A helical surface rich in aspartate and glutamate poses a chemical problem: a binder must replace the water around those charges with other partners while also covering the nonpolar side chains between them. Here the surface belongs to a toxin from the Cyanobacteriota/Melainabacteria group, and the binder is an antibody Fv. All structures and outcomes below are predictions from models, with no experiment behind them.

Target: MSRLKFANTARKDLQQIHDFISEDNEVAAERVIDSLESRCRTLVDMPHVGRKRDELAPGLRSVTQGNYVILYISTASGVFIVRVLHSKMDIENIPLFDS

Starting design, the initial lead: VH: QVQLPESGPRLVKPSETLSLTCSVSGESVSNPEIYWTWIRQHPGKGLEWIGNIYYRGKASYSPSLKTRLTISIDTSKNQFYLRLNSATAADTAVYYCARRPSRLALFGGGEYGLDVWGQGTTVTVSS VL: DIVMTQSPLSLPVTPGEPASISCRSSQSLLNPAGYNFLDWYLQKPGQSPQLLIYLASNRASGVPDRFSGSGSGTYFTLKISRVEAEDVGVYYCMQSNQLPLTFGQGTKVEIK

Structure prediction before any mutation:
Amino acid sequence: MSRLKFANTARKDLQQIHDFISEDNEVAAERVIDSLESRCRTLVDMPHVGRKRDELAPGLRSVTQGNYVILYISTASGVFIVRVLHSKMDIENIPLFDS
Amino acid sequence: QVQLPESGPRLVKPSETLSLTCSVSGESVSNPEIYWTWIRQHPGKGLEWIGNIYYRGKASYSPSLKTRLTISIDTSKNQFYLRLNSATAADTAVYYCARRPSRLALFGGGEYGLDVWGQGTTVTVSS
Amino acid sequence: DIVMTQSPLSLPVTPGEPASISCRSSQSLLNPAGYNFLDWYLQKPGQSPQLLIYLASNRASGVPDRFSGSGSGTYFTLKISRVEAEDVGVYYCMQSNQLPLTFGQGTKVEIK
């Protein structure tokens, strides 16, 4: 049984994404969340598919889904989602880990 | 405990506006994970989704009612509302408010579905 | 709109017997993440509907384990392993995969 876990920062990112889109369009917001969840689940089966992002943090990888970038780490226990950010965000200037 | 009592006039004349209030207690309506929902049930018949509203004020409506229907929310009163214009006898029903968790709530590991319902209020449109 | 069709529409039961209700949807309710967006509700006489089962197979809080749901895609089943007198009422399936949310016609369960 593969394990998919989300950092608190990633949970907050998803909440902000849903809130922003739901302000305008429930159907779009729900579909974006569905697509992000589906993409995250594929990482459990194929954790090394993402582009290496070691320049941002050791072991970090990224994949895209629509207008979003999912930042994650593959661990012995599964996949750990660190952030979910809009593709136009300046990732280098955004805190990636909650401390 | 979350409760969703419905209130409003029980008798509406044809062509007038049917107006109902859902007063939410035990939870704030300002919840980014919830769609606040109206359902109705015609006499001796099944359930019909009317529409729902997100706390920021955006509503989704049943296509069959959309041209006559307004759902609104007042977060300062912890209430959301149903207005159905140009009432006809076909609008006679029991009206329920309900709580519907979003896909965001589900993704966070919560329950799903219409998990809390009001007690219902009967509205009669007398022709 | 997704059409939901329940069978049977009337189900007389004897307490202690099993009962089974089916629900078909005109479109698949399975999403890419693997959830089936099919819920079951019970409306007891004189009461509001109450959630029994969400996402095809998950019991809502407080629902007895004699209730179970199964199925995927377009065909779903609610089972009661041993009907009790308090289980009478009308059972509805509902799809929550897309708007508008749509319900089955209801299945009236009553004591023979």

Numbering is sequential along each chain rather than by an antibody scheme. Binder residues are labelled heavy or light; unlabelled residues are the target's.

## Trial 1: Light Y35F and L99I

Light Y35F removes a hydroxyl that hydrogen-bonds to E37 and R41, while light L99I reshapes a residue grazing E26 and V27. The variant is predicted to bind worse. The isoleucine rests on V27, but the phenylalanine holds no steady contact, suggesting that this charged spot needs a polar group.

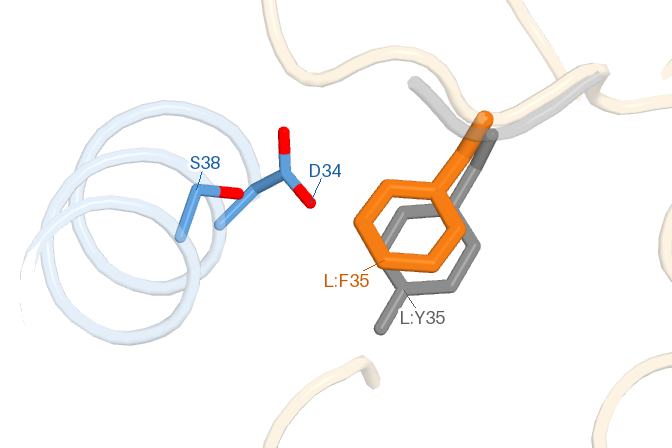
Light Y35F near target D34 and S38, with the old binder laid onto the new pose (old side chain gray, new orange, target blue). Here and below, any dashes link polar atoms that lie close in one sampled model; some don't hold up in repeat predictions, and the text doesn't count them.

## Trial 2: Heavy R56T and F107W

Heavy R56T replaces a salt-bridge partner of D19 and E23. Heavy F107W enlarges a ring lying against F6, L14, I33 and E37. Predicted binding is sharply reduced. Tryptophan keeps those neighbors and adds L36, whereas threonine loses touch with the target. The lost bridges may outweigh the added packing.

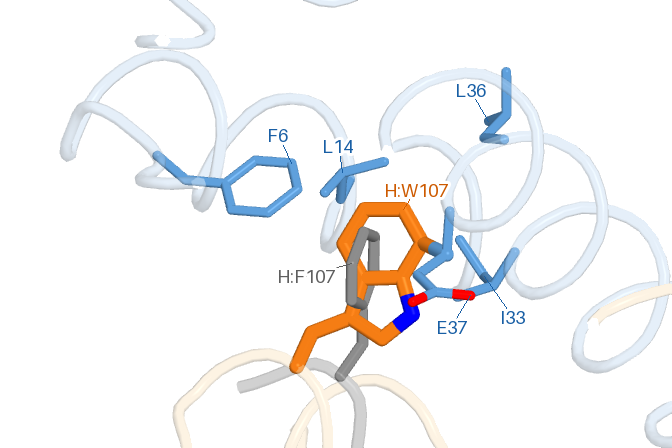
Heavy F107W with target F6, L14, I33, L36 and E37.

## Trial 3: Light N31H and Q98L

Light N31H and light Q98L alter residues that only brush D34 and R31, respectively. The result is a poorer predicted binder. Histidine settles against D34, leucine stays peripheral, and heavy Y35 stops packing on H18. These small shifts offer no clear explanation.

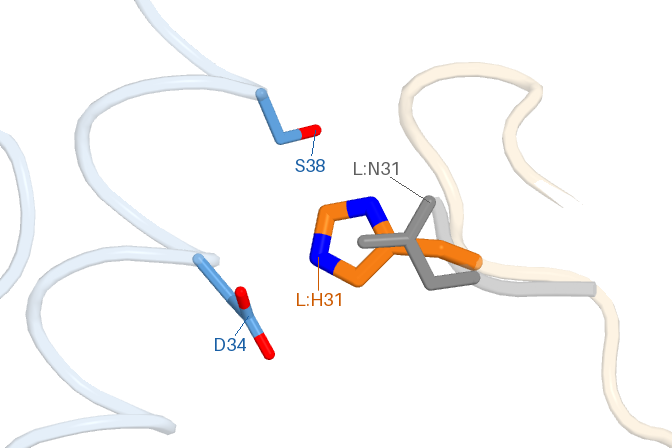
Light N31H with target D34 and S38.

## Trial 4: Heavy R56T and S102Y

Heavy R56T again removes the bridges to D19 and E23, now alongside heavy S102Y, at a serine skimming H18 and E30. The pair is predicted to destabilize the complex severely, and no reliable binding arrangement emerges. Since trial 2 retains one despite heavy R56T, crowding by the tyrosine is a plausible cause.

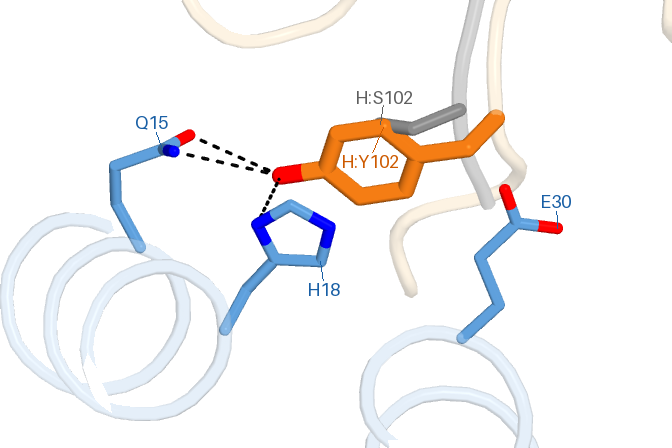
Heavy S102Y with target Q15, H18 and E30.

## Trial 5: Heavy I34V and light P32V

Heavy I34V trims a residue with no steady target contact, and light P32V replaces a proline just reaching S38. This design is predicted to bind better and becomes the current lead. Light V32 packs against D34 and S38, and its backbone hydrogen-bonds to S38. Unlike proline, valine has a backbone NH, which may help, although neither edit is tested alone.

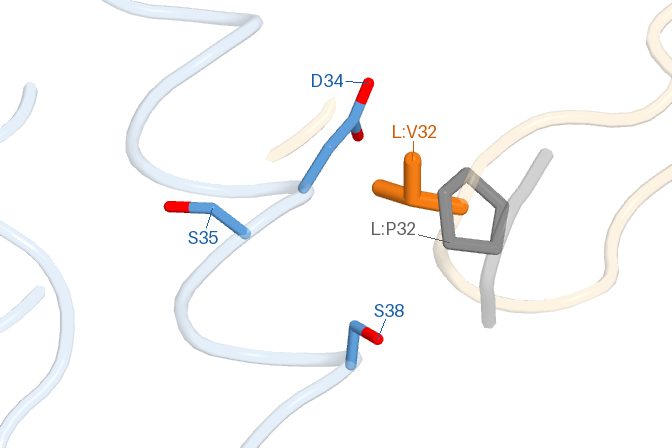
Light P32V with target D34, S35 and S38.

## Trial 6: Heavy R56N and R103T

Heavy R56N gives up the arginine bridging D19 and E23; heavy R103T gives up the one bridging E30 and D34 and covering I33. Together they are predicted to impair binding. Asparagine hydrogen-bonds to S22, and threonine to D34 while still touching E30 and I33. Losing two positive charges at once probably costs too much on this acidic face.

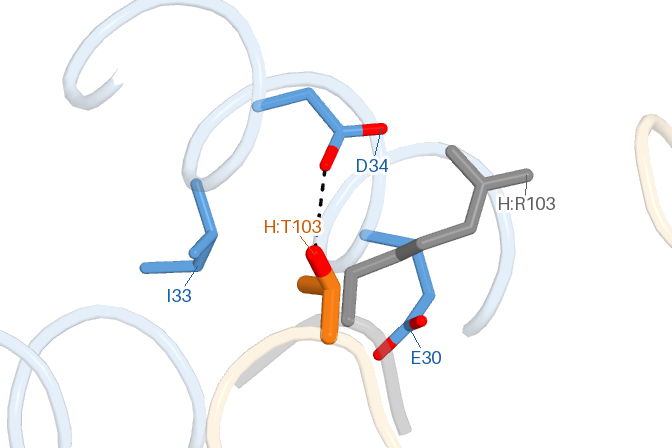
Heavy R103T with target E30, I33 and D34.

## Trial 7: Heavy F107K and light V32F

Heavy F107K replaces the ring now nestled among F6, L14, I33, L36, E37 and C40. Light V32F enlarges the valine on D34 and S38. The variant is predicted to bind far worse. Light F32 keeps its contacts and adds S35, but the lysine retains only I33 and E37. Its new salt bridge to E37 seems a poor exchange for an aromatic ring.

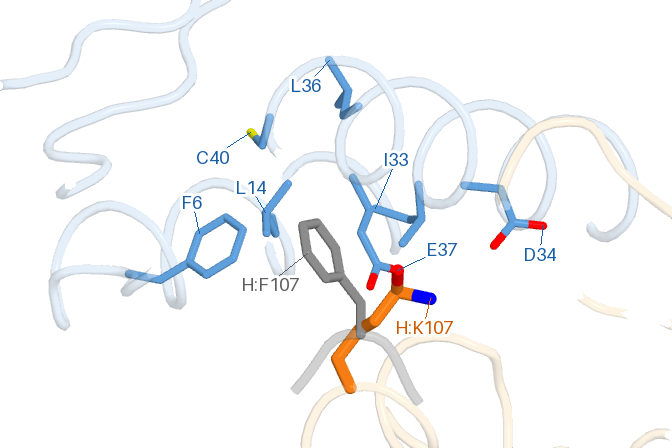
Heavy F107K with target F6, L14, I33, D34, L36, E37 and C40.

## Trial 8: Heavy S60N and L104N

Heavy S60N changes a hydrogen-bond partner of E26, and heavy L104N makes polar a leucine lying on L14, Q15 and H18. Predicted binding is greatly reduced. The bond to E26 survives, but heavy N104 leaves L14, and heavy Y55 and K58 lose their contacts. An amide likely suits this partly greasy patch poorly.

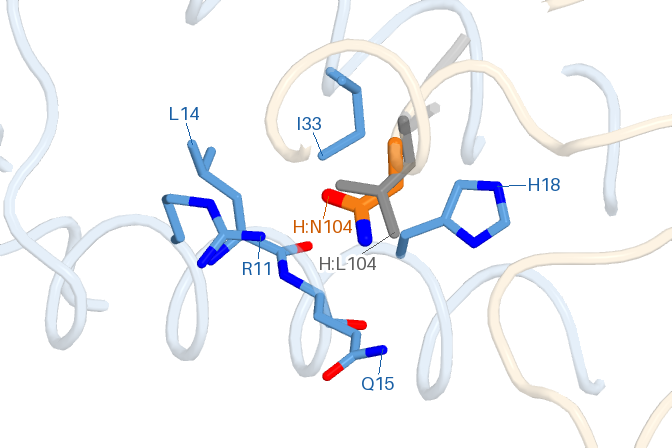
Heavy L104N with target R11, L14, Q15, H18 and I33.

## Trial 9: Heavy L104V and light L99I

Heavy L104V shortens the same leucine on L14, Q15 and H18, while light L99I revisits the fringe near E26 and V27. This is a poorer predicted binder. The isoleucine remains marginal, and the valine gains I33 but misses L14. Both replacements at heavy 104 lose L14, so reach may matter as well as hydrophobicity.

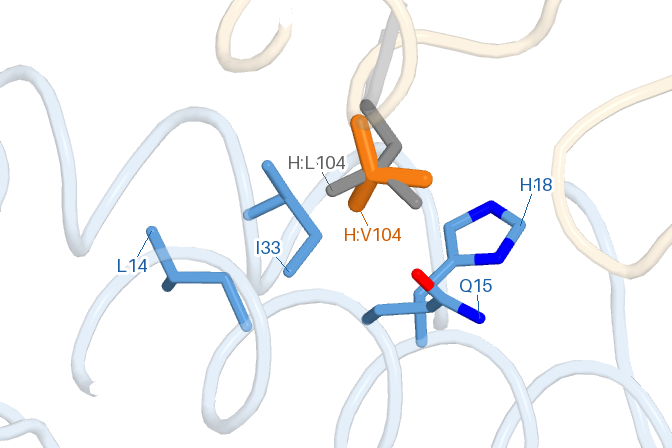
Heavy L104V with target L14, Q15, H18 and I33.

## Trial 10: Heavy S102R and F107N

Heavy S102R lengthens the serine beside H18 and E30, and heavy F107N removes the ring from the patch around F6, L14 and I33. The edits are predicted to destabilize the complex greatly. The binder cannot be placed with confidence, so contacts give no guidance; added bulk and lost ring packing are both possible causes.

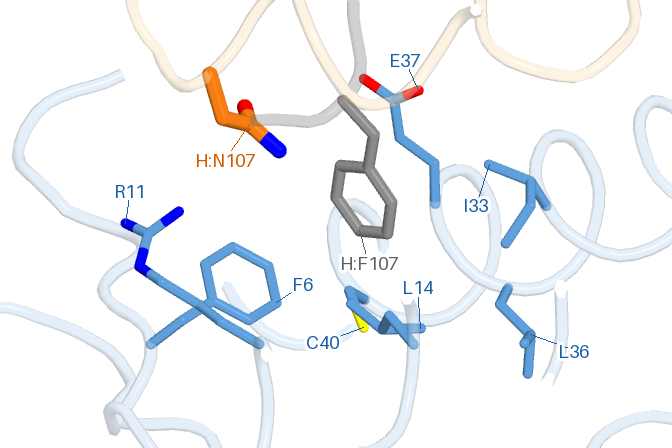
Heavy F107N, laid onto the earlier design's pose, with target F6, R11, L14, I33, L36, E37 and C40.

## Trial 11: Heavy Y35R and light Y35W

Heavy Y35R replaces a tyrosine that hydrogen-bonds to H18 and S22 and lies against H18, E26 and E30. Light Y35W replaces the one bonded to E37 and R41. Predicted binding is much reduced. Arginine keeps both hydrogen bonds and bridges to E26, but no longer packs on H18 or E30; tryptophan bonds only to E37. Charge pairing apparently cannot offset these losses.

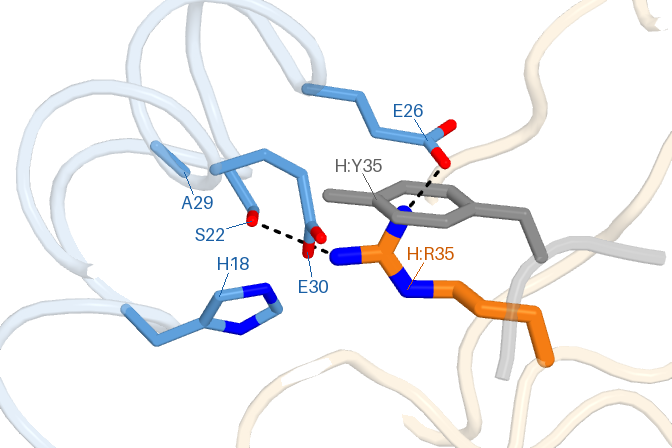
Heavy Y35R with target H18, S22, E26, A29 and E30.

## Trial 12: Heavy P32S and S102R

Heavy P32S replaces a proline resting on Q15, while heavy S102R again enlarges the serine near H18 and E30. The design is predicted to bind far worse, with no dependable docked structure. All three variants with a large residue at heavy 102 share this result, suggesting limited room, though each carries a second edit.

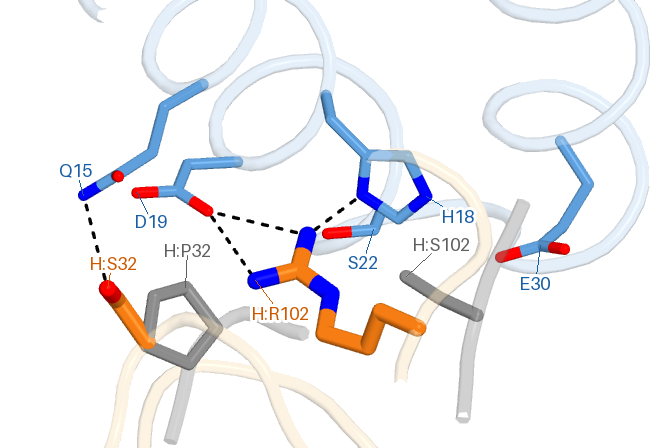
Heavy S102R and P32S with target Q15, H18, D19, S22 and E30.

## Trial 13: Heavy Y55H and light Y35R

Heavy Y55H changes a hydrogen-bond partner of D19, and light Y35R changes the partner of E37 and R41. Predicted binding is essentially unchanged, so the current lead stays. Histidine preserves the bond to D19. Arginine forms a salt bridge with E37 but sits near the like-charged R41, and attraction and repulsion may cancel.

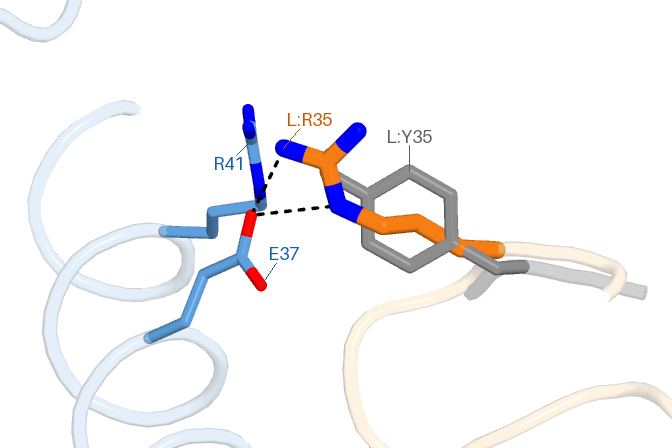
Light Y35R with target E37 and R41.

## Trial 14: Heavy F107Y and light N58K

Heavy F107Y adds a hydroxyl to the ring among F6, L14, I33, L36, E37 and C40. Light N58K changes a residue without steady target contact. The pair is predicted to improve binding and gives the current lead. The tyrosine now lies on I33, D34 and E37 and hydrogen-bonds to D34, while light Y35 lets go of E37 and packs on R41. A ring that also satisfies a carboxylate may repay the lost nonpolar contacts, and the lysine, though still out of contact, could help through long-range attraction.

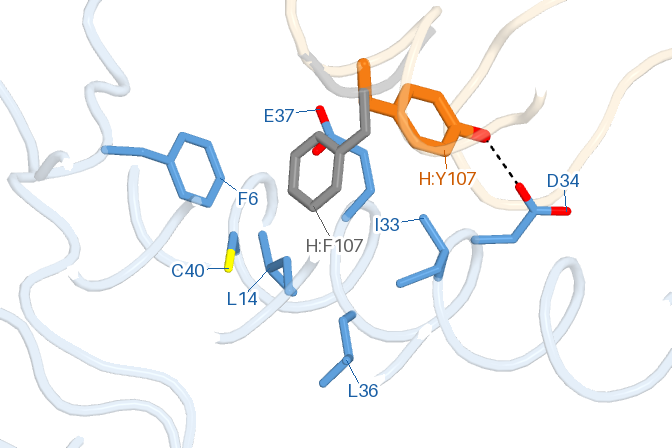
Heavy F107Y with target F6, L14, I33, D34, L36, E37 and C40.

## Trial 15: Heavy Y35N and K58R

Heavy Y35N removes the ring contacting H18, S22, E26 and E30, and heavy K58R replaces a lysine lying along E23 and D24. The variant is predicted to bind worse. Heavy R58 adds hydrogen bonds to the backbone of S22 and E23, but the asparagine only grazes E26 and E30. As in trial 11, the ring seems hard to replace.

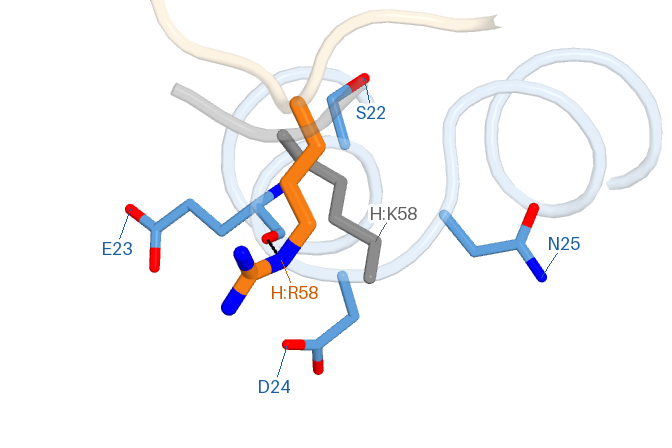
Heavy K58R with target S22, E23, D24 and N25.

## Trial 16: Heavy R56H and light Q98Y

Heavy R56H replaces the arginine bridging D19 and E23, and light Q98Y changes a glutamine with no steady contact. Predicted binding is improved, making this the current lead. Histidine packs against D19, S22 and E23 and hydrogen-bonds to S22, while the tyrosine just reaches R31. The salt bridges thus appear dispensable if the replacement still covers this patch, as threonine and asparagine do not. The tyrosine may share the credit.

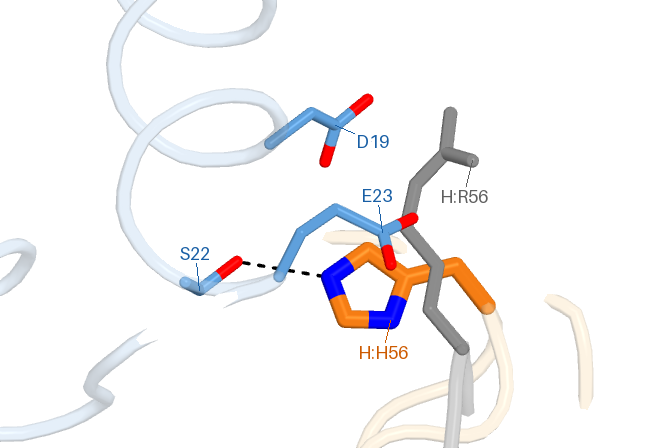
Heavy R56H with target D19, S22 and E23.

## What the target wants

The best design comes from trial 16 and is a far better predicted binder than the start, with a confidently modelled interface. It carries heavy I34V, R56H and F107Y and light P32V, N58K and Q98Y.

Final design: VH: QVQLPESGPRLVKPSETLSLTCSVSGESVSNPEVYWTWIRQHPGKGLEWIGNIYYHGKASYSPSLKTRLTISIDTSKNQFYLRLNSATAADTAVYYCARRPSRLALYGGGEYGLDVWGQGTTVTVSS VL: DIVMTQSPLSLPVTPGEPASISCRSSQSLLNVAGYNFLDWYLQKPGQSPQLLIYLASKRASGVPDRFSGSGSGTYFTLKISRVEAEDVGVYYCMQSNYLPLTFGQGTKVEIK

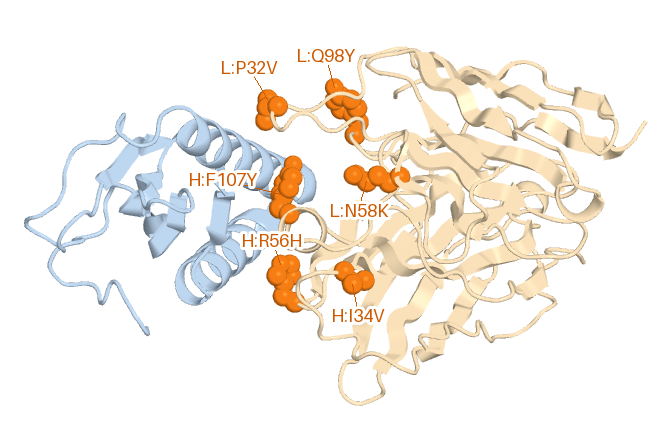
The final complex, with the target pale blue, the binder pale orange and side chains differing from the start as orange spheres.

The predictions favor rings that both pack and hydrogen-bond: heavy Y35 at H18 and E30, heavy Y54 and Y55 at D19, heavy H56 at S22, heavy Y107 at D34 and light Y35 at R41. They retain heavy R100 against E26, supported by heavy N52 and S60, and heavy R103 across E30 and D34. Leucine at heavy 104 suits L14, and valine at light 32 suits D34 and S38.

The predictions disfavor bulk at heavy 102, shorter or polar residues at heavy 104, loss of the ring at heavy 35 or 107, and a purely nonpolar side chain at light 35. Because edits come in pairs, each preference is an inference. Overall, the models favor close packing combined with polar bonds, and a new salt bridge does not seem to make up for lost packing.